# Redesigning a minibinder against a bacterial N-acetylglucosaminyltransferase

The target is a bacterial UDP-N-acetylglucosamine-peptide N-acetylglucosaminyltransferase, or possibly one domain of it.

Target sequence: MILDVISLSRSLVDDAWNNPEKWEANFASAQALLSKALVESPGNVLALTCLGAVLSDQGKHKEAASVLKRAVELGSTDRNTFFNLGVATMNFGSRAKAMSAFRGAEGLQASPLSWPAYFDAQAH

Starting minibinder: SRTLELMNDLTRGVDQGLLTEEEIEEQLEEIYAAMREEVPEEDREEYAEIIDVYASIMKKMHEDKQ

Structure prediction before any mutation:
Amino acid sequence: MILDVISLSRSLVDDAWNNPEKWEANFASAQALLSKALVESPGNVLALTCLGAVLSDQGKHKEAASVLKRAVELGSTDRNTFFNLGVATMNFGSRAKAMSAFRGAEGLQASPLSWPAYFDAQAH
Amino acid sequence: SRTLELMNDLTRGVDQGLLTEEEIEEQLEEIYAAMREEVPEEDREEYAEIIDVYASIMKKMHEDKQ
């Protein structure tokens, strides 16, 4: 069930931030789980948003931006969709596009199951 | 960069519900200061506008945790 996959992915990510030695493996597992879920449910905005956060934190910023733009095109109202797009876009040098994404996040509510990407996650 | 590291620290702290409004304002001041030190003068206005919007998002995220 996709909600179970998202919850497990969030647990893996949270565990990674508390256990730096697991960081690479946990993020790889979260990415694989979310990617597999999206094969089965390609238009799931929540899964796209979470995968975007995982990819962005892994330093895969262009891939992150791609899945997050898809979530925006599908009509996401999740603050984290736009915030994570802004973070990912800022990391590959398009500050104008990052600003547009962050402005899209202003005033929105976050899904309780999604989470924000970090600007410099590689410094963990 | 130190600007991005400070932004990470603030995002994490707000997302985890660990910060007061006063602590958020203090960390935002540190972020602006780091940005002014690291970002070339010609880019500072654009960067400051991004941080202004980011700050608005952090404050909304904090409100959601109340």

Every structure and binding effect described here is computed rather than measured.

## Design 1: T11N

The predicted consequence of T11N for complex formation is a loss relative to the starting binder. T11, in the binder's first helix, rests against target F83, P116 and Y118, whereas asparagine only grazes F83 and P116. Threonine's methyl group probably suits these rings better than a polar amide does. T11 stays.

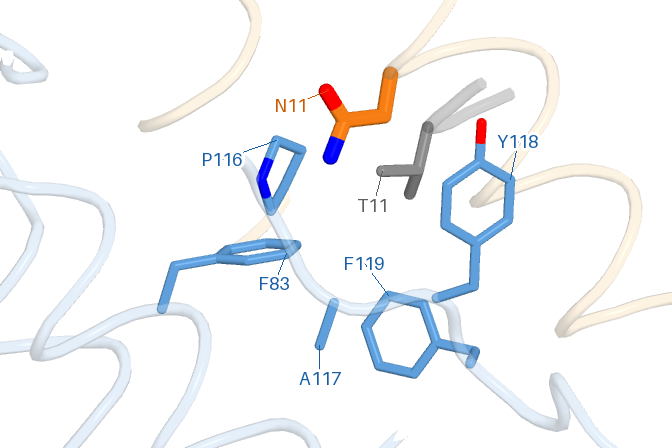
T11N near target F83, P116 and Y118, with the old side chain gray, the new one orange and target residues blue. Dashes in these pictures mark polar contacts in a single prediction; the description keeps to bonds found in a majority of the models.

## Design 2: E46D+Y54P

Once E46D+Y54P is in the binder's third helix, predicted affinity is far lower. The shorter D46 loses the salt bridge to target R95. P54 keeps tyrosine's contact with target F119 but trades F83 for F102. Proline disrupts helical hydrogen bonding, making it the likelier culprit, though neither mutation is tested alone. Both are dropped.

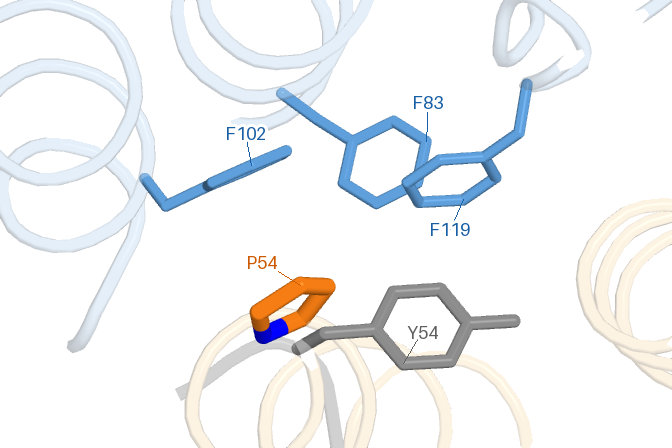
Y54P beside target F83, F102 and F119.

## Design 3: I50R+I57W

The binder is changed by I50R+I57W, and modelled binding is severely impaired. In helix 3, I50 lies against target M90, R95, M99 and F102, and I57 against target R79, F83, F102 and A105. The mutant cannot be placed reliably, so its contacts are unknown. Added charge and bulk may fit poorly on this largely nonpolar surface. The starting binder remains the best design so far.

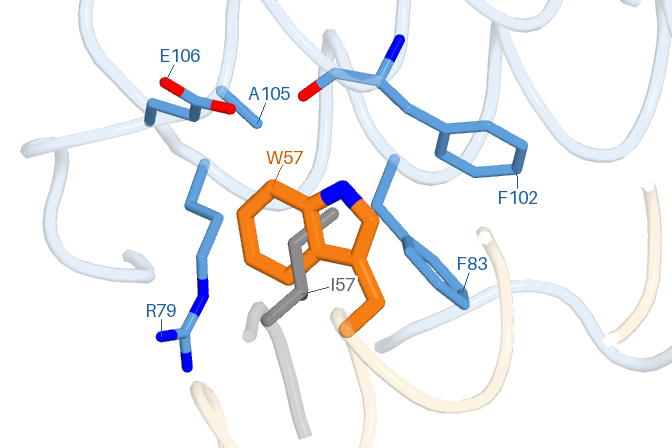
I57W with target R79, F83, F102 and A105.

## Design 4: L4F+I57L

For L4F+I57L, the computed effect on complex formation is a gain. In helix 1, F4 keeps leucine's contact with target F119 and also reaches M90, whose sulfur-containing side chain is a good partner for a ring. L57 retains target F102 and A105, leaving R79 and F83 for E106. Either mutation could be responsible, and both are carried forward.

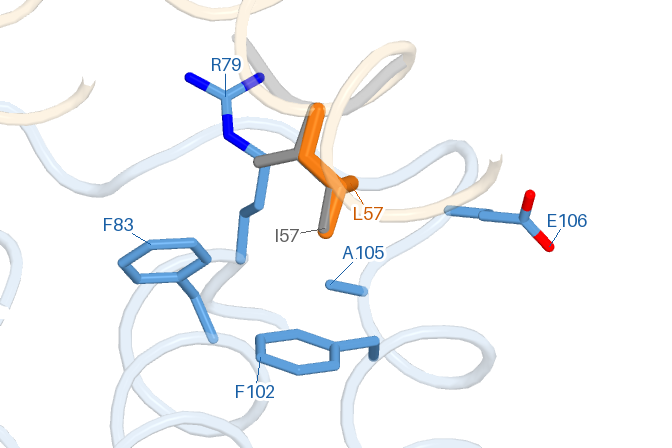
I57L among target R79, F83, F102, A105 and E106.

## Design 5: R12Y+V53I

With R12Y+V53I added to design 4, expected affinity is higher. In helix 1, R12 touches target W17 and Y118, while Y12 touches just Y118 here. In helix 3, I53 meets the same target residues as valine: M99, F102, R103 and E106. Nearby, binder E49 gains contact with target M99 and a salt bridge to R103, although binder E46 loses its bridge. Aromatic contact at 12 or a fuller fit at 53 may explain the gain. This becomes the best design so far.

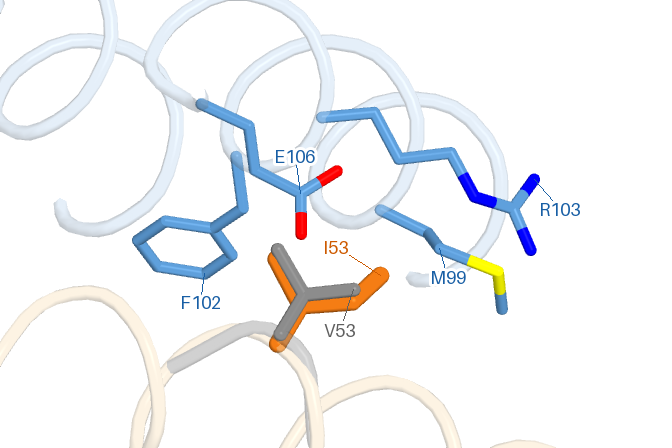
V53I with target M99, F102, R103 and E106.

## Design 6: F4A+E5R

Changing helix 1 by F4A+E5R greatly impairs predicted binding. In design 5, F4 spans target M90, N91, F119 and D120, but alanine merely brushes F119 and D120. Neither E5 nor R5 holds a steady contact, which points to the missing ring as the more plausible cause. Neither mutation is kept.

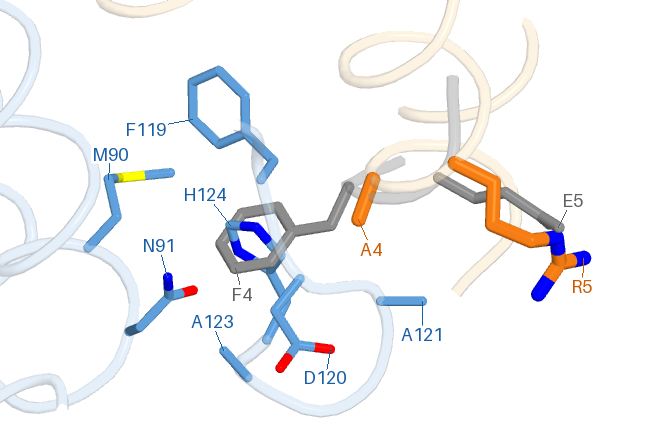
F4A+E5R near target M90, N91, F119 and D120.

## Design 7: S1K+L57F

S1K+L57F brings a large predicted loss in complex formation. At the binder's N-terminus, serine and lysine both only skim the target. F57 reaches target R79 and F83 and leaves E106, while binder T11 loses target F83 and binder I50 loses target R95. The larger ring may unseat both helices, though its effect is not isolated. Design 5 stands.

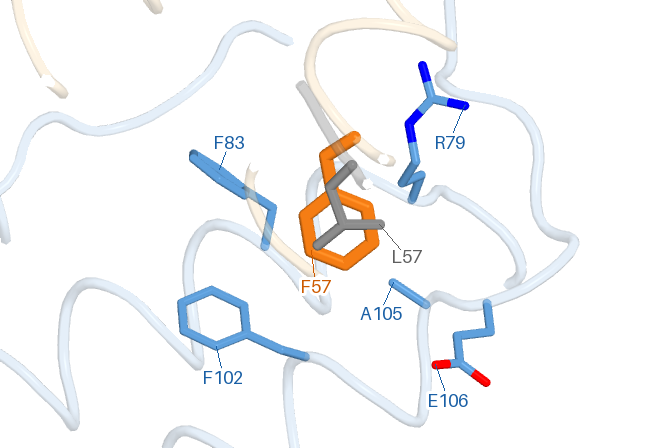
L57F beside target R79, F83, F102 and E106.

## Design 8: D15N

Once D15N is in helix 1, computed affinity is essentially unchanged. Both side chains lie against target P116 and hydrogen-bond to target Y118. An amide can accept that bond as a carboxylate does, so the negative charge appears dispensable in this setting. The best design so far keeps D15.

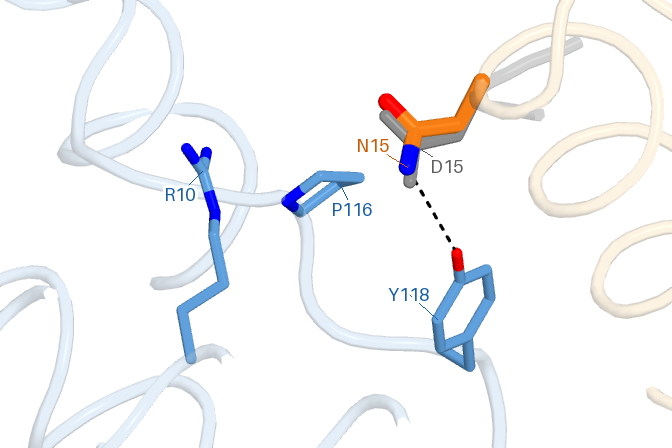
D15N with target R10, P116 and Y118.

## Design 9: F4E+L57P

The binder receives F4E+L57P, and a severe impairment of modelled binding follows. E4 still touches target F119, but gives up M90 and N91 and brings a negative charge close to target D120. P57 retains only target A105 and may distort helix 3. Repulsion, lost nonpolar contact and backbone strain could all contribute. Both mutations are discarded.

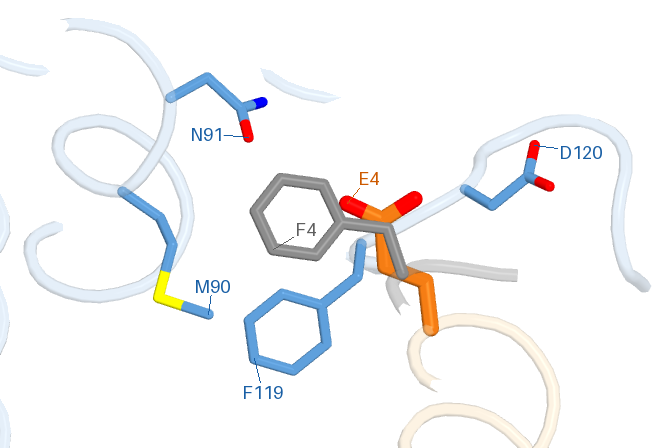
F4E among target M90, N91, F119 and D120.

## Design 10: I53D

The expected consequence of I53D for complex formation is a large loss. Aspartate forms a salt bridge with target R103, but abandons M99 and F102 and sits near the like charge of target E106. The new ion pair apparently cannot repay the lost hydrophobic contact and added repulsion. I53 stays.

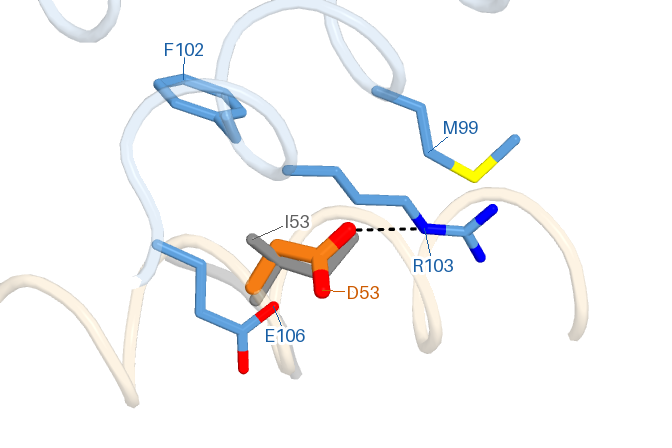
I53D near target M99, F102, R103 and E106.

## Design 11: M7H+E49L

With M7H+E49L in the sequence, predicted affinity is much lower. In helix 1, H7 touches target F119 as methionine does, but is more polar and less flexible. In helix 3, L49 keeps target M99 and forfeits the salt bridge to R103. That bridge is the clearest loss, but the contacts cannot apportion so large a drop. The pair is rejected.

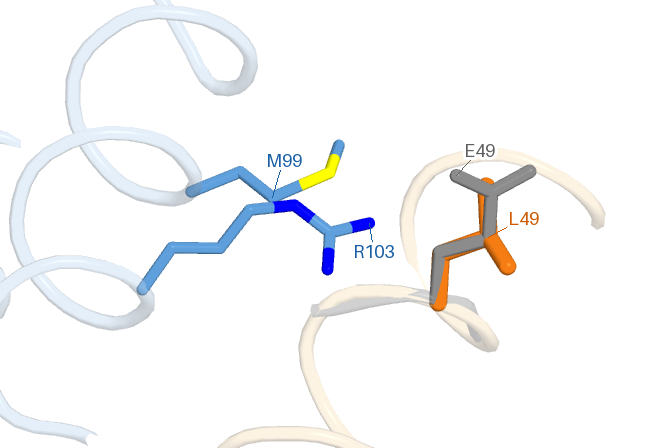
E49L beside target M99 and R103.

## Design 12: S1Y+E49R

Altering the binder by S1Y+E49R impairs computed binding. Y1 makes a backbone-to-backbone hydrogen bond with target A121. R49 leaves target M99 and faces target R103 with a like charge in place of a salt bridge. Together with design 11, this suggests that E49 is useful, although both designs carry another mutation. Design 5 remains the best design so far.

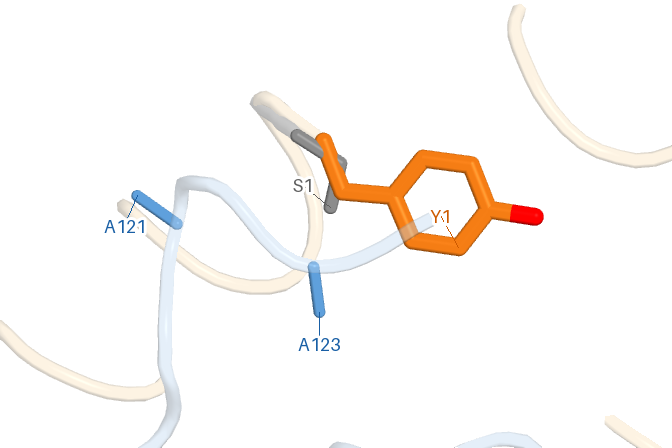
S1Y with target A121 and A123.

## Design 13: I53F

For I53F, the modelled effect on complex formation is a large loss. The ring still meets target M99, R103 and E106 but misses F102, as aspartate does. Hydrophobicity alone therefore seems insufficient: the compact, branched shape of valine or isoleucine probably gives access to F102. I53 is retained.

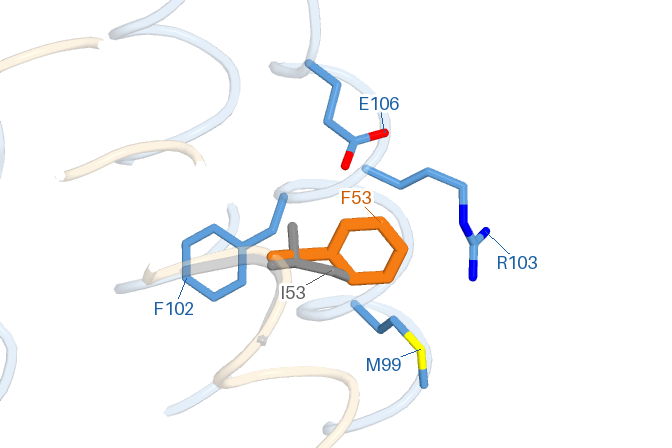
I53F among target M99, F102, R103 and E106.

## Design 14: T11Y

Once T11Y is in place, expected affinity is far lower. Tyrosine keeps target P116 but loses F83 and Y118. Along helix 1, binder Y12 separates from target Y118, and binder D15 loses its hold on target P116 and Y118. The ring is probably too large for this site and displaces its neighbors. T11 stays.

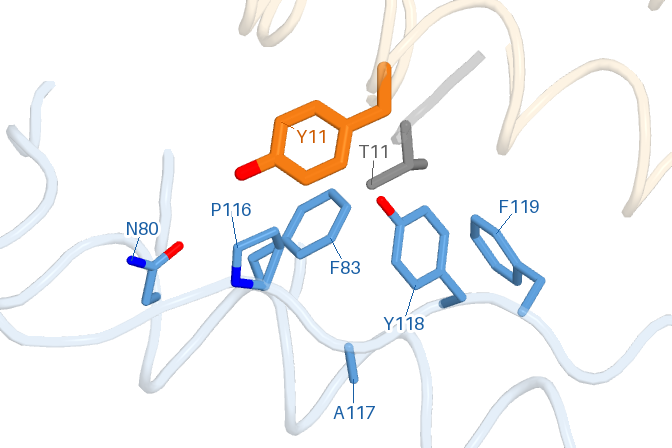
T11Y near target F83, P116 and Y118.

## Design 15: M7I+Y54H

The binder is changed by M7I+Y54H, and predicted binding suffers greatly. I7 maintains the contact with target F119, while H54 keeps target F83 but loses F119. Binder F4 also slips off target M90, and binder T11 off target F83. The smaller, more polar histidine may fill this aromatic patch poorly, though branching at position 7 could also matter. Neither mutation goes forward.

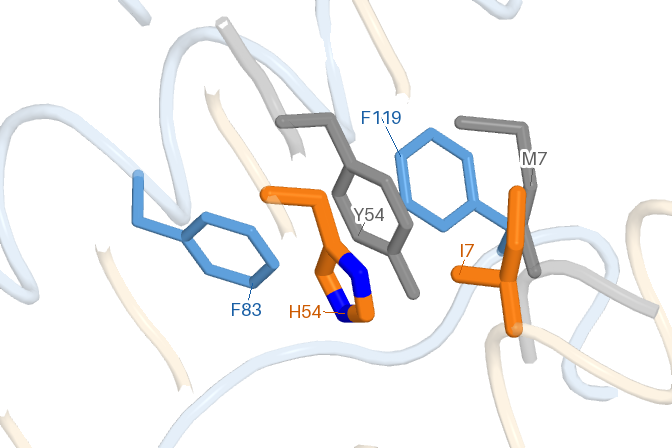
M7I+Y54H beside target F83 and F119.

## Design 16: E46D+K60Q

E46D+K60Q, in helix 3, produces a large computed loss in complex formation. In design 5, E46 and K60 make only glancing contacts. D46 now bridges to target R95, and Q60 hydrogen-bonds to the backbone of target G107. However, binder D15 loses its hydrogen bond to target Y118, binder E49 its bridge to target R103, and binder M61 its contact with target P116. These losses may outweigh the gains, but the contacts leave the size of the drop unexplained. Both mutations are dropped.

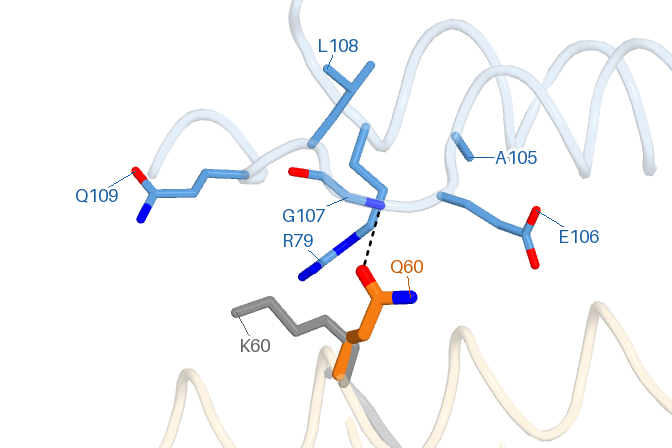
K60Q with target R79, E106 and G107.

## Design 17: N8H

With N8H in helix 1, predicted affinity is higher than for design 5. N8 touches target Y118 and hydrogen-bonds to the backbone of target F119. Histidine gives up that bond and nestles against target W17, Y118 and F119, where a flat ring plausibly fits better than an amide. Binder Q16 also gains hydrogen bonds to target D14 and Y118. This is now the best design so far.

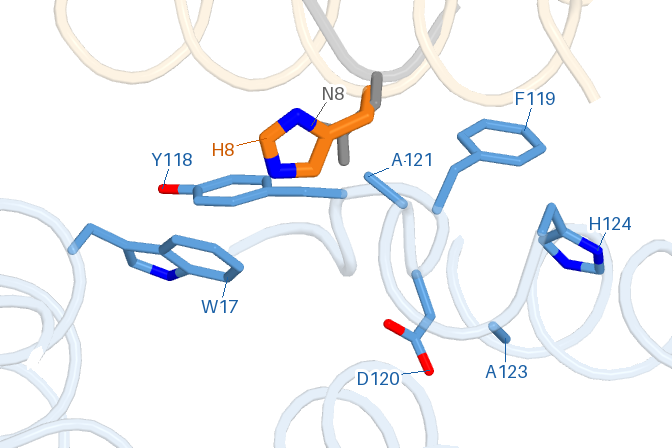
N8H among target W17, Y118 and F119.

## Design 18: D15Y+E49M

Changing the binder by D15Y+E49M has no net effect on modelled binding. In design 17, D15 forms a salt bridge with target R10 and contacts P116 and Y118. Y15 instead hydrogen-bonds to R10 and lies against target W115 and P116, while binder Q16 loses its hydrogen bonds. M49 keeps target M99 without bridging to R103. Gains and losses may cancel, or these salt bridges may matter little. Neither mutation is adopted.

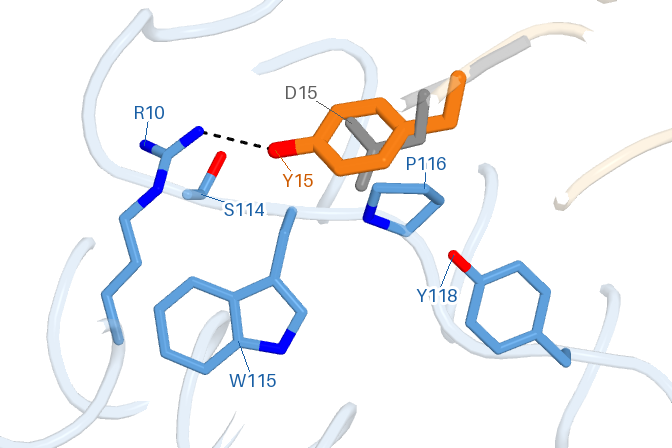
D15Y near target R10, W115, P116 and Y118.

## The resulting binder

The overall best is design 17, which carries L4F+N8H+R12Y+V53I+I57L and is predicted to bind far better than the starting minibinder.

Final sequence: SRTFELMHDLTYGVDQGLLTEEEIEEQLEEIYAAMREEVPEEDREEYAEIIDIYASLMKKMHEDKQ

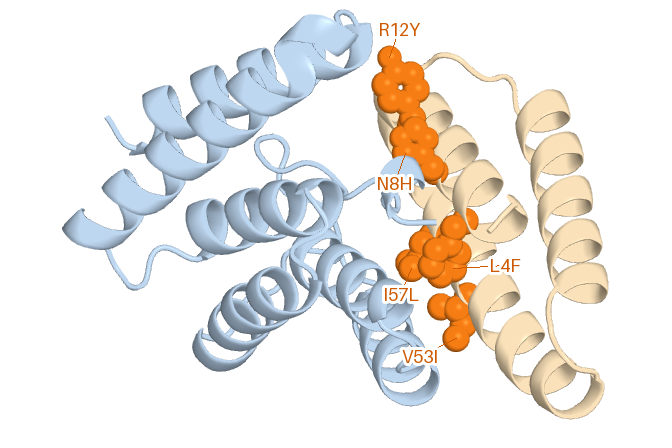
The whole final complex, with the target pale blue, the binder pale orange and the side chains that differ from the start as orange spheres.

## What this target wants from a binder

The predictions favor closely fitted, largely nonpolar contacts from helices 1 and 3. On helix 1, they favor phenylalanine at position 4 beside target M90, histidine at 8 against target W17, Y118 and F119, and a small threonine at 11 between target F83, P116 and Y118. Binder M7 and Y12 also meet the target's aromatic residues, though neither is tested alone.

On helix 3, they favor aliphatic side chains around target F102: isoleucine at 50 and 53 and leucine at 57, with the most direct evidence at 53. Binder Y54 spans target F83 and F119. Around this core, binder D15, D43, E46, E49 and D64 pair with the target's arginines, although neutral residues can be tolerated at 15 and, in one combination, at 49.

The predictions argue against a bulky ring at 11 or 53, asparagine at 11 and aspartate at 53. Paired mutations add less certain warnings against helical prolines, large rings at 57, a small or acidic residue at 4, and arginine at 49 or 50. Above all, they favor preserving the nonpolar fit over trading it for a new salt bridge.